Case study: a 77-residue minibinder against a bacterial cupin type-2 domain protein

The target is a cupin type-2 domain-containing protein from Bacteria.

Target sequence: MHDNEASATAPLQSFILTLPGPEVPYFPILSPPQSVTMRSGLVTLQMGGSVGEHSTKDNEEILVILEGAGEVEAAGYGRRPVKAGQVVFIPPATVHNVYNTDAAPLRYVFIVARAV

Starting binder sequence: EVKKFTLYGNKGFEYEKGDYRYEFVVKDNEILYVVVLNLKTGKEILVIPDQIEDSEEAKKILEFAEKFLKENGFIKQ

The two are predicted to dock like this:
């Protein structure tokens, strides 16, 4: 029996993950078929780093800022500071970018879900 | 010259050319991410394939990464 058949008909499973330290630039947390629609990952940006411009497209997105400080730039909103303890919402069809403007690593979890 | 490493169970490859250092990390024969460091400015970009569809710069980085990794046998064609 192979995973294909389980994915088609089996219930999705709950799980707990321990997030890695700041030496890991990107750690995937969740994506289909482990989930129905949601995608999530942990991003760690070093000083001067960014993820580059990209769009949410048909999805909506939140960022949960875990450590450090930086800036989020989003179409129609501008470039605004963020820091640990804050949550950012980015609506569909929004080009955005995340920058680490501080010396310490900027670490955040993104969660993307289909909106349309 | 390509330096090989492992990070959190994934295969990594480091390559320098000109003013740039590339770190390619591969999981299950696919690019998980690429880090491009500008050695002159100290600035870097973290390129995650699932997040790049609207950036021409990131598309070029991924095209280069895919070609480079395939040509060196680090991922399958």

The structures are models, and every effect on binding reported here comes from computed scoring of the interface, not from an experiment.

1. The mutation Y8E replaces a loop tyrosine of the binder with glutamate, and it is expected to help plainly. In the starting design, Tyr8 packs against the target's Pro20, Val24 and Phe27. Glu8 keeps Pro20 and Val24 but gives up Phe27. The contacts alone do not explain a gain, since one is lost and none is added. A cautious inference is that a bulky aromatic ring is a poor fit at this spot. Y8E is carried forward, and the template now has Glu8.

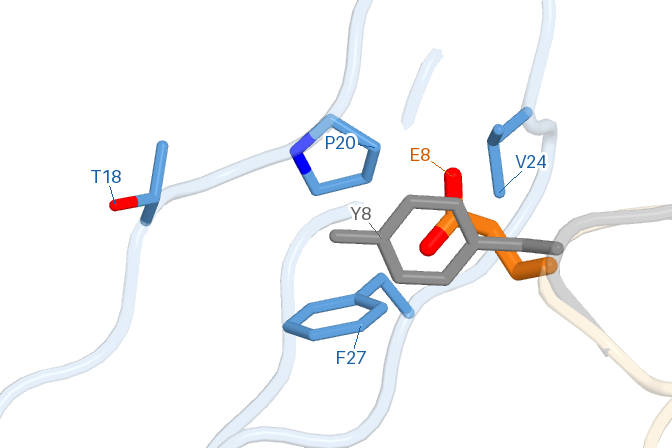
Y8E, with the old side chain in gray, the new one in orange and the target's Thr18, Pro20, Val24 and Phe27 in blue. Each close-up shows one of several predicted models, with close polar atoms joined by dashes; the text counts only contacts that most of the models share.

2. Q51N shortens a loop side chain of the binder by one carbon while keeping its amide. No real change in binding is predicted. Gln51 of the template lies against two target residues, His54 and Phe110; the shorter Asn51 still reaches His54 but not Phe110. The likely reading is that the contact with Phe110 contributes little here. The template keeps Gln51.

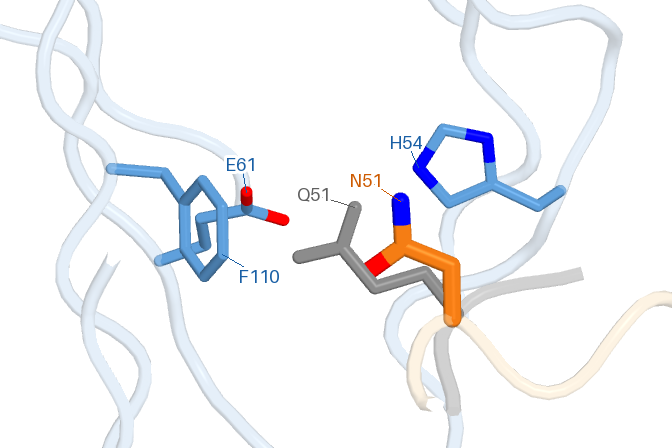
Q51N, shown with the target's His54, Glu61 and Phe110.

3. V35N puts a polar amide in place of a small greasy side chain on the binder's fourth strand. The prediction is a tie with the template. Val35 packs on the target's Pro25, and Asn35 hardly makes that contact at all. Losing an apolar contact would ordinarily cost something, so this one is probably minor, perhaps because other binder residues also cover Pro25. Val35 stays.

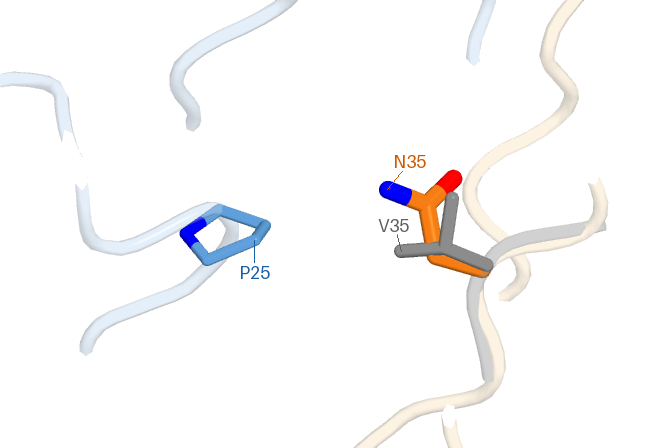
V35N, shown with the target's Pro25.

4. I48K swaps an apolar isoleucine on the binder's fifth strand for a long, positively charged lysine. It is expected to hurt badly. Ile48 packs on the target's Tyr26, whereas with Lys48 the model no longer places the binder on the target with any confidence, so there are no new contacts to compare. A charged group is costly to bury against an apolar surface, which is the probable reason. The mutation is dropped.

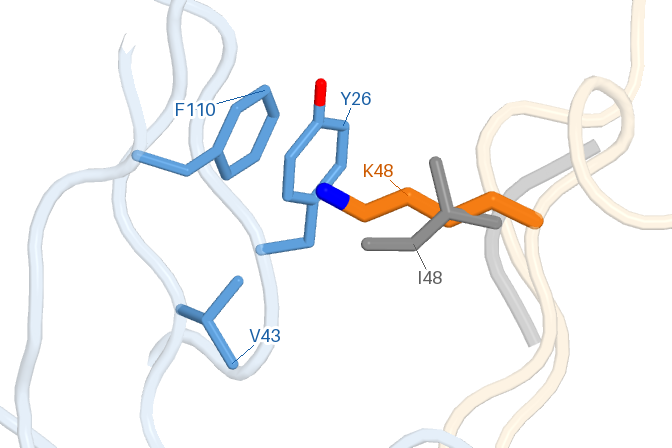
I48K, laid onto the template's pose, with the target's Tyr26, Val43 and Phe110.

5. E8N returns to loop position 8 and trades glutamate's negative charge for a shorter, neutral amide. The model sees no meaningful difference. Glu8 touches the target's Pro20 and Val24; Asn8 keeps only Val24. Neither the charge nor the contact with Pro20 therefore seems to matter much to the prediction. The template goes on with Glu8.

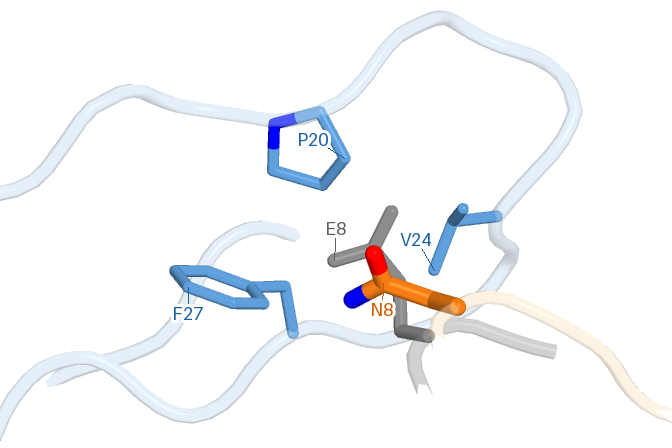
E8N, shown with the target's Pro20, Val24 and Phe27.

6. L32N places a polar amide where the binder's fourth strand carries a leucine, and it is expected to hurt, plainly though not drastically. Leu32 packs on both Tyr26 and Pro28 of the target. Asn32 holds on to Pro28 and loses Tyr26. In the same model, the binder's Glu8 also comes close to the target's Glu23, where two negative charges would repel. The lost apolar contact with Tyr26 is the simplest explanation, though that second change may add to it. Leu32 is retained.

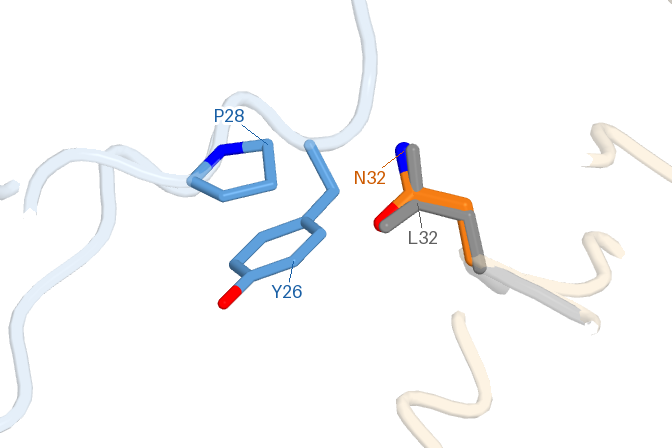
L32N, shown with the target's Tyr26 and Pro28.

7. D54L turns a charged loop residue of the binder into an apolar one. Predicted binding stays about where it was. Asp54 makes only slight contact with the target's His54, Ser55 and Lys57, and Leu54 makes equally slight contact with the target's Glu53 and His54. Around it, the binder's Ile52 gains packing on the target's Lys57 and Asn59, while Gln51 loses Phe110 and Glu8 again sits near the like-charged Glu23. These small gains and losses may simply offset one another. Asp54 remains in the template.

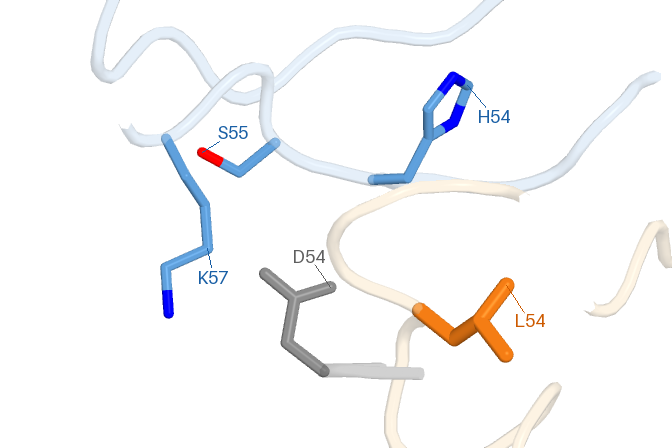
D54L, shown with the target's His54, Ser55 and Lys57.

8. S55N exchanges a small loop serine of the binder for asparagine, which has a longer side chain ending in an amide. This one is expected to help, by a plain margin. Ser55 of the binder only grazes the target's Glu53. The side chain of Asn55 makes a hydrogen bond to the backbone of that same target residue. The extra reach and the amide probably account for the gain, because they turn a passing touch into a specific polar contact. S55N is carried forward, so the template now combines Glu8 and Asn55.

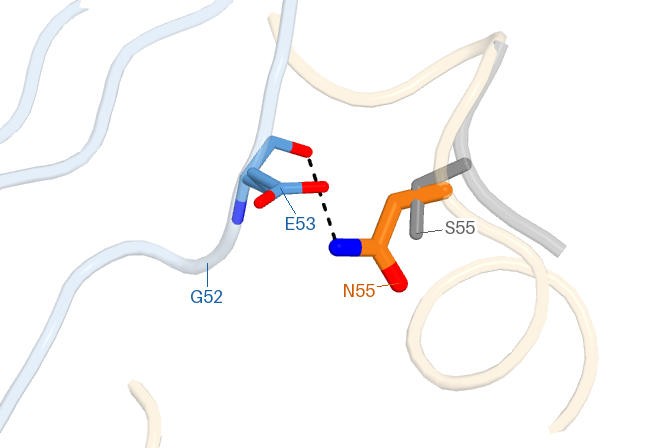
S55N, shown with the target's Gly52 and Glu53.

9. K43R replaces one positively charged side chain with another at the start of the binder's fifth strand. It should make no noticeable difference. Lys43 has only a light contact with the target's Gly48, and so does Arg43. With the charge kept and so little contact at stake, a neutral result is what simple chemistry would suggest. Lys43 stays.

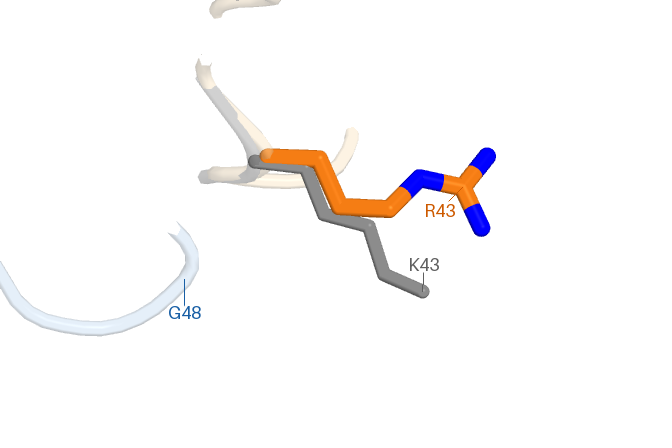
K43R, shown with the target's Gly48.

10. L46F puts a larger, aromatic side chain in the middle of the binder's fifth strand. A severe loss is predicted. In the template, Leu46 packs on the target's Pro25 and Leu45, and its backbone hydrogen-bonds with the target's Ser50. With Phe46 the model can no longer settle on a trustworthy placement of the binder. Both side chains are apolar, so the likelier culprit is size: the space that holds leucine may not accept a phenyl ring. The mutation is not kept.

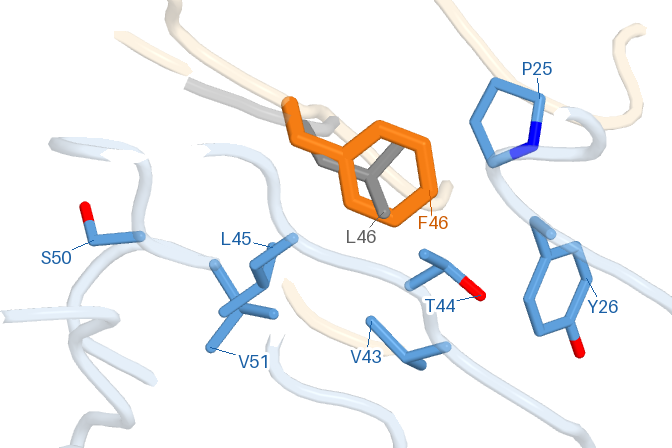
L46F, shown with the target's Pro25, Tyr26, Val43, Thr44, Leu45, Ser50 and Val51.

11. E8I tries a branched, apolar side chain at loop position 8. Against the template, it comes out level. Glu8 packs on the target's Pro20 and Val24 and lies near the like-charged Glu23. Ile8 removes that charge clash and packs on Val24 and Phe27, but loses Pro20. Glutamate, asparagine and isoleucine now all score alike here, which suggests that leaving out the tyrosine matters more than what replaces it. Glu8 is kept.

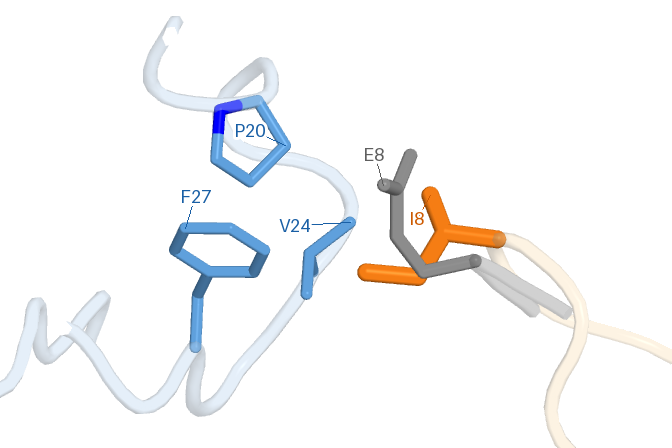
E8I, shown with the target's Pro20, Val24 and Phe27.

12. L7V trims an apolar side chain on the binder's first strand by one carbon. The expected effect is negligible. Leu7 packs on the target's Val24, and so does Val7. Elsewhere, the binder's Leu46 picks up a contact with the target's Tyr26. Since both versions offer an apolar surface to Val24, the small difference in size appears to be tolerated. The template still has Leu7.

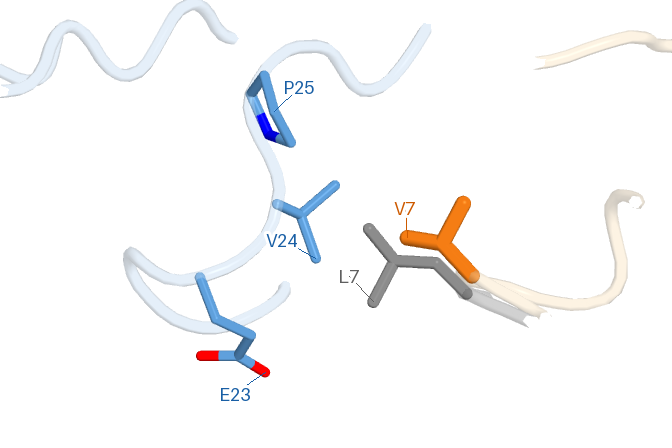
L7V, shown with the target's Glu23, Val24 and Pro25.

13. Y33H exchanges a tyrosine on the binder's fourth strand for histidine, a smaller and more polar ring. It is expected to hurt to a plain degree. Tyr33 packs on the target's Pro25 and Tyr26, and His33 still touches both, so the direct contacts do not reveal the cost. Farther off, the binder's Ile45 and Ile52 lose the target's Gly52, and Ile52 also loses His54, which Gln51 now reaches instead. The smaller, more polar ring may simply pack less well. Tyr33 is retained.

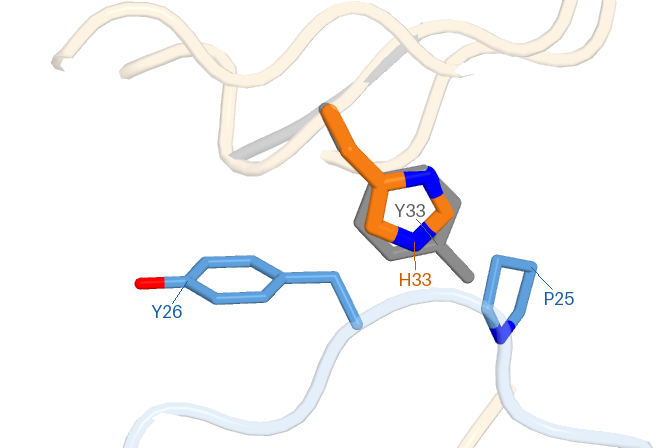
Y33H, shown with the target's Pro25 and Tyr26.

14. Q51E gives loop position 51 of the binder a negative charge at almost unchanged size. No shift in binding is predicted to speak of. Gln51 packs on the target's Phe110. Glu51 keeps that contact and adds a salt bridge with the target's Arg39. The new pairing looks favorable, yet the prediction does not reward it; salt bridges at exposed sites often bring little, because both charges must give up water. Gln51 remains.

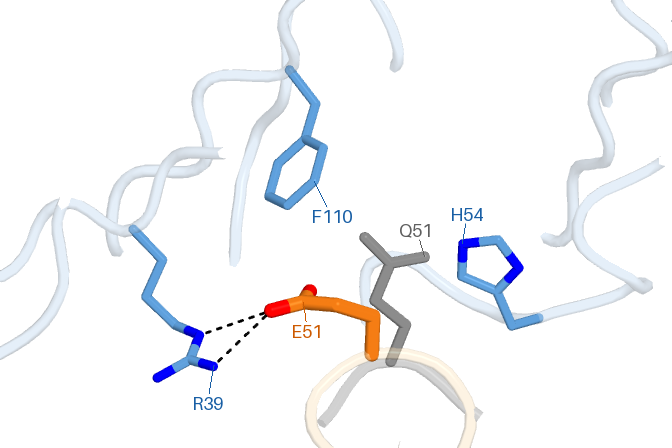
Q51E, shown with the target's Arg39, His54 and Phe110.

15. L32W installs a large aromatic side chain at position 32 on the binder's fourth strand, and the predicted harm is large. Leu32 packs on the target's Tyr26 and Pro28, while Trp32 keeps only Pro28. Asparagine at this position lost the same contact with Tyr26, which points to that contact as important. Tryptophan's bulk probably adds a further problem. Leu32 stays in place.

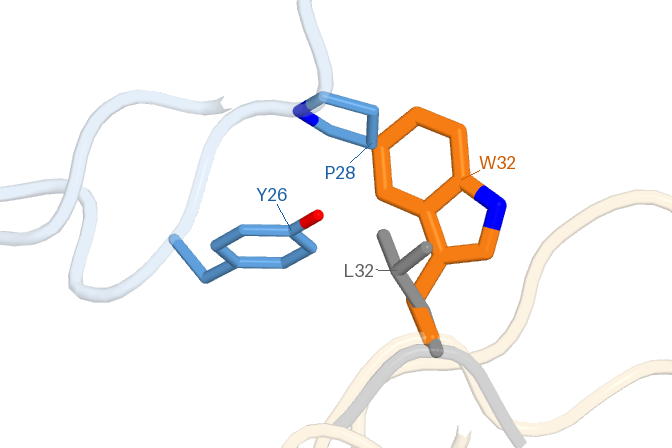
L32W, shown with the target's Tyr26 and Pro28.

16. D50E lengthens an acidic loop side chain of the binder by one carbon. It is neither expected to help nor to hurt. Asp50 lightly touches the target's Arg39; Glu50 lightly touches Tyr26 instead. The charge is the same and both contacts are slight, so there is little for the mutation to change. The template keeps Asp50.

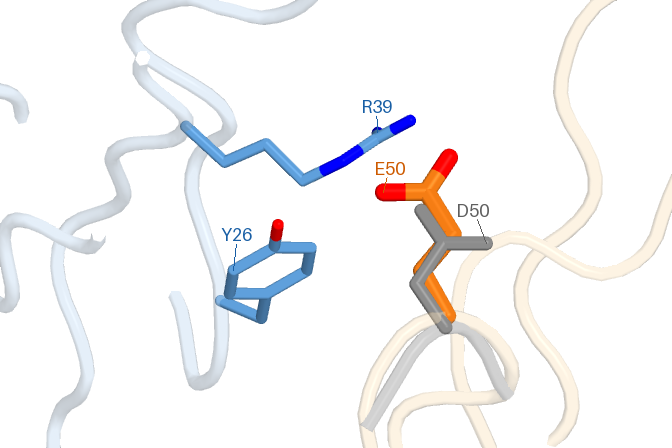
D50E, shown with the target's Tyr26 and Arg39.

17. I45S replaces a branched apolar residue on the binder's fifth strand with a small polar one. Binding is expected to suffer clearly. Ile45 packs on the target's Val51 and Gly52, while Ser45 merely brushes Ser50. The binder's Glu44 also loses its backbone hydrogen bond with the target's Gly48, and Ile52 loses Gly52 and His54. A new salt bridge from Asp50 to the target's Arg39 and a contact from Gln51 to His54 do not make up for this. The lost apolar packing is the most direct explanation. Ile45 is kept.

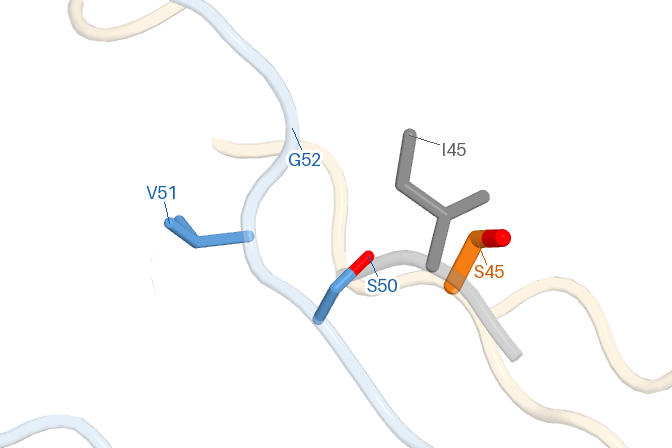
I45S, shown with the target's Ser50, Val51 and Gly52.

18. K43P puts proline at the start of the binder's fifth strand, and it is expected to hurt by a plain margin. Lys43 and Pro43 both touch the target's Gly48 only lightly, so the side chain's own contact is not the issue. What changes is next door: the backbone hydrogen bond between the binder's Glu44 and the target's Gly48 disappears, and Ile45 and Ile52 lose Gly52, although Gln51 gains His54. Proline's rigid ring fits poorly in strands, which probably disturbs this edge. Lys43 stays.

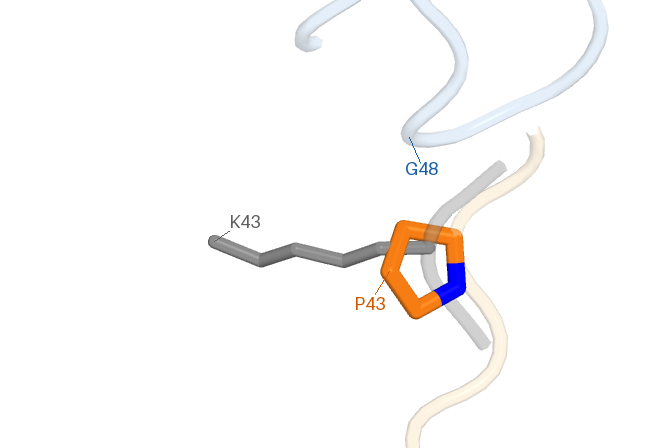
K43P, shown with the target's Gly48.

The best design overall is the template carrying Y8E and S55N together, and its binding is predicted to be far better than that of the starting design.

Final binder sequence: EVKKFTLEGNKGFEYEKGDYRYEFVVKDNEILYVVVLNLKTGKEILVIPDQIEDNEEAKKILEFAEKFLKENGFIKQ

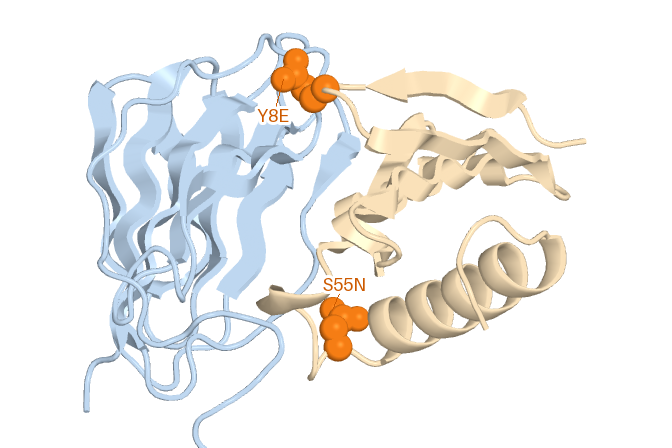
The whole final complex, with the target in pale blue, the binder in pale orange and the side chains that differ from the start as orange spheres.

What this target wants from a binder, as far as the predictions go, is a well-fitted apolar face along two strands. Ile48 and Leu32 both pack on the target's Tyr26. Lysine at 48 is predicted to be ruinous, and at 32 both a polar asparagine and an oversized tryptophan do harm, so a mid-sized apolar side chain is favored there. Leu46, which meets Pro25 and Leu45, does not tolerate phenylalanine. Ile45 should stay apolar to cover Val51 and Gly52, and Tyr33 is preferred over histidine against Pro25 and Tyr26.

The fifth strand also pairs with the target through backbone hydrogen bonds from Glu44 and Leu46. At position 43, lysine and arginine serve equally well, but proline is best avoided.

The loops ask for something else. At position 55, an asparagine side chain that hydrogen-bonds to the backbone of the target's Glu53 is favored over serine. At position 8, glutamate is favored over tyrosine, and asparagine or isoleucine do about as well as glutamate, so the main advice is to avoid the tyrosine; why it costs binding remains uncertain. Positions 7, 35, 50, 51 and 54 look forgiving of the changes tried, which makes them poor places to seek large gains with similar mutations. An added contact, even a salt bridge, is no guarantee of a better prediction. The predictions favor protecting the apolar strands first, then looking for specific polar contacts at the rim.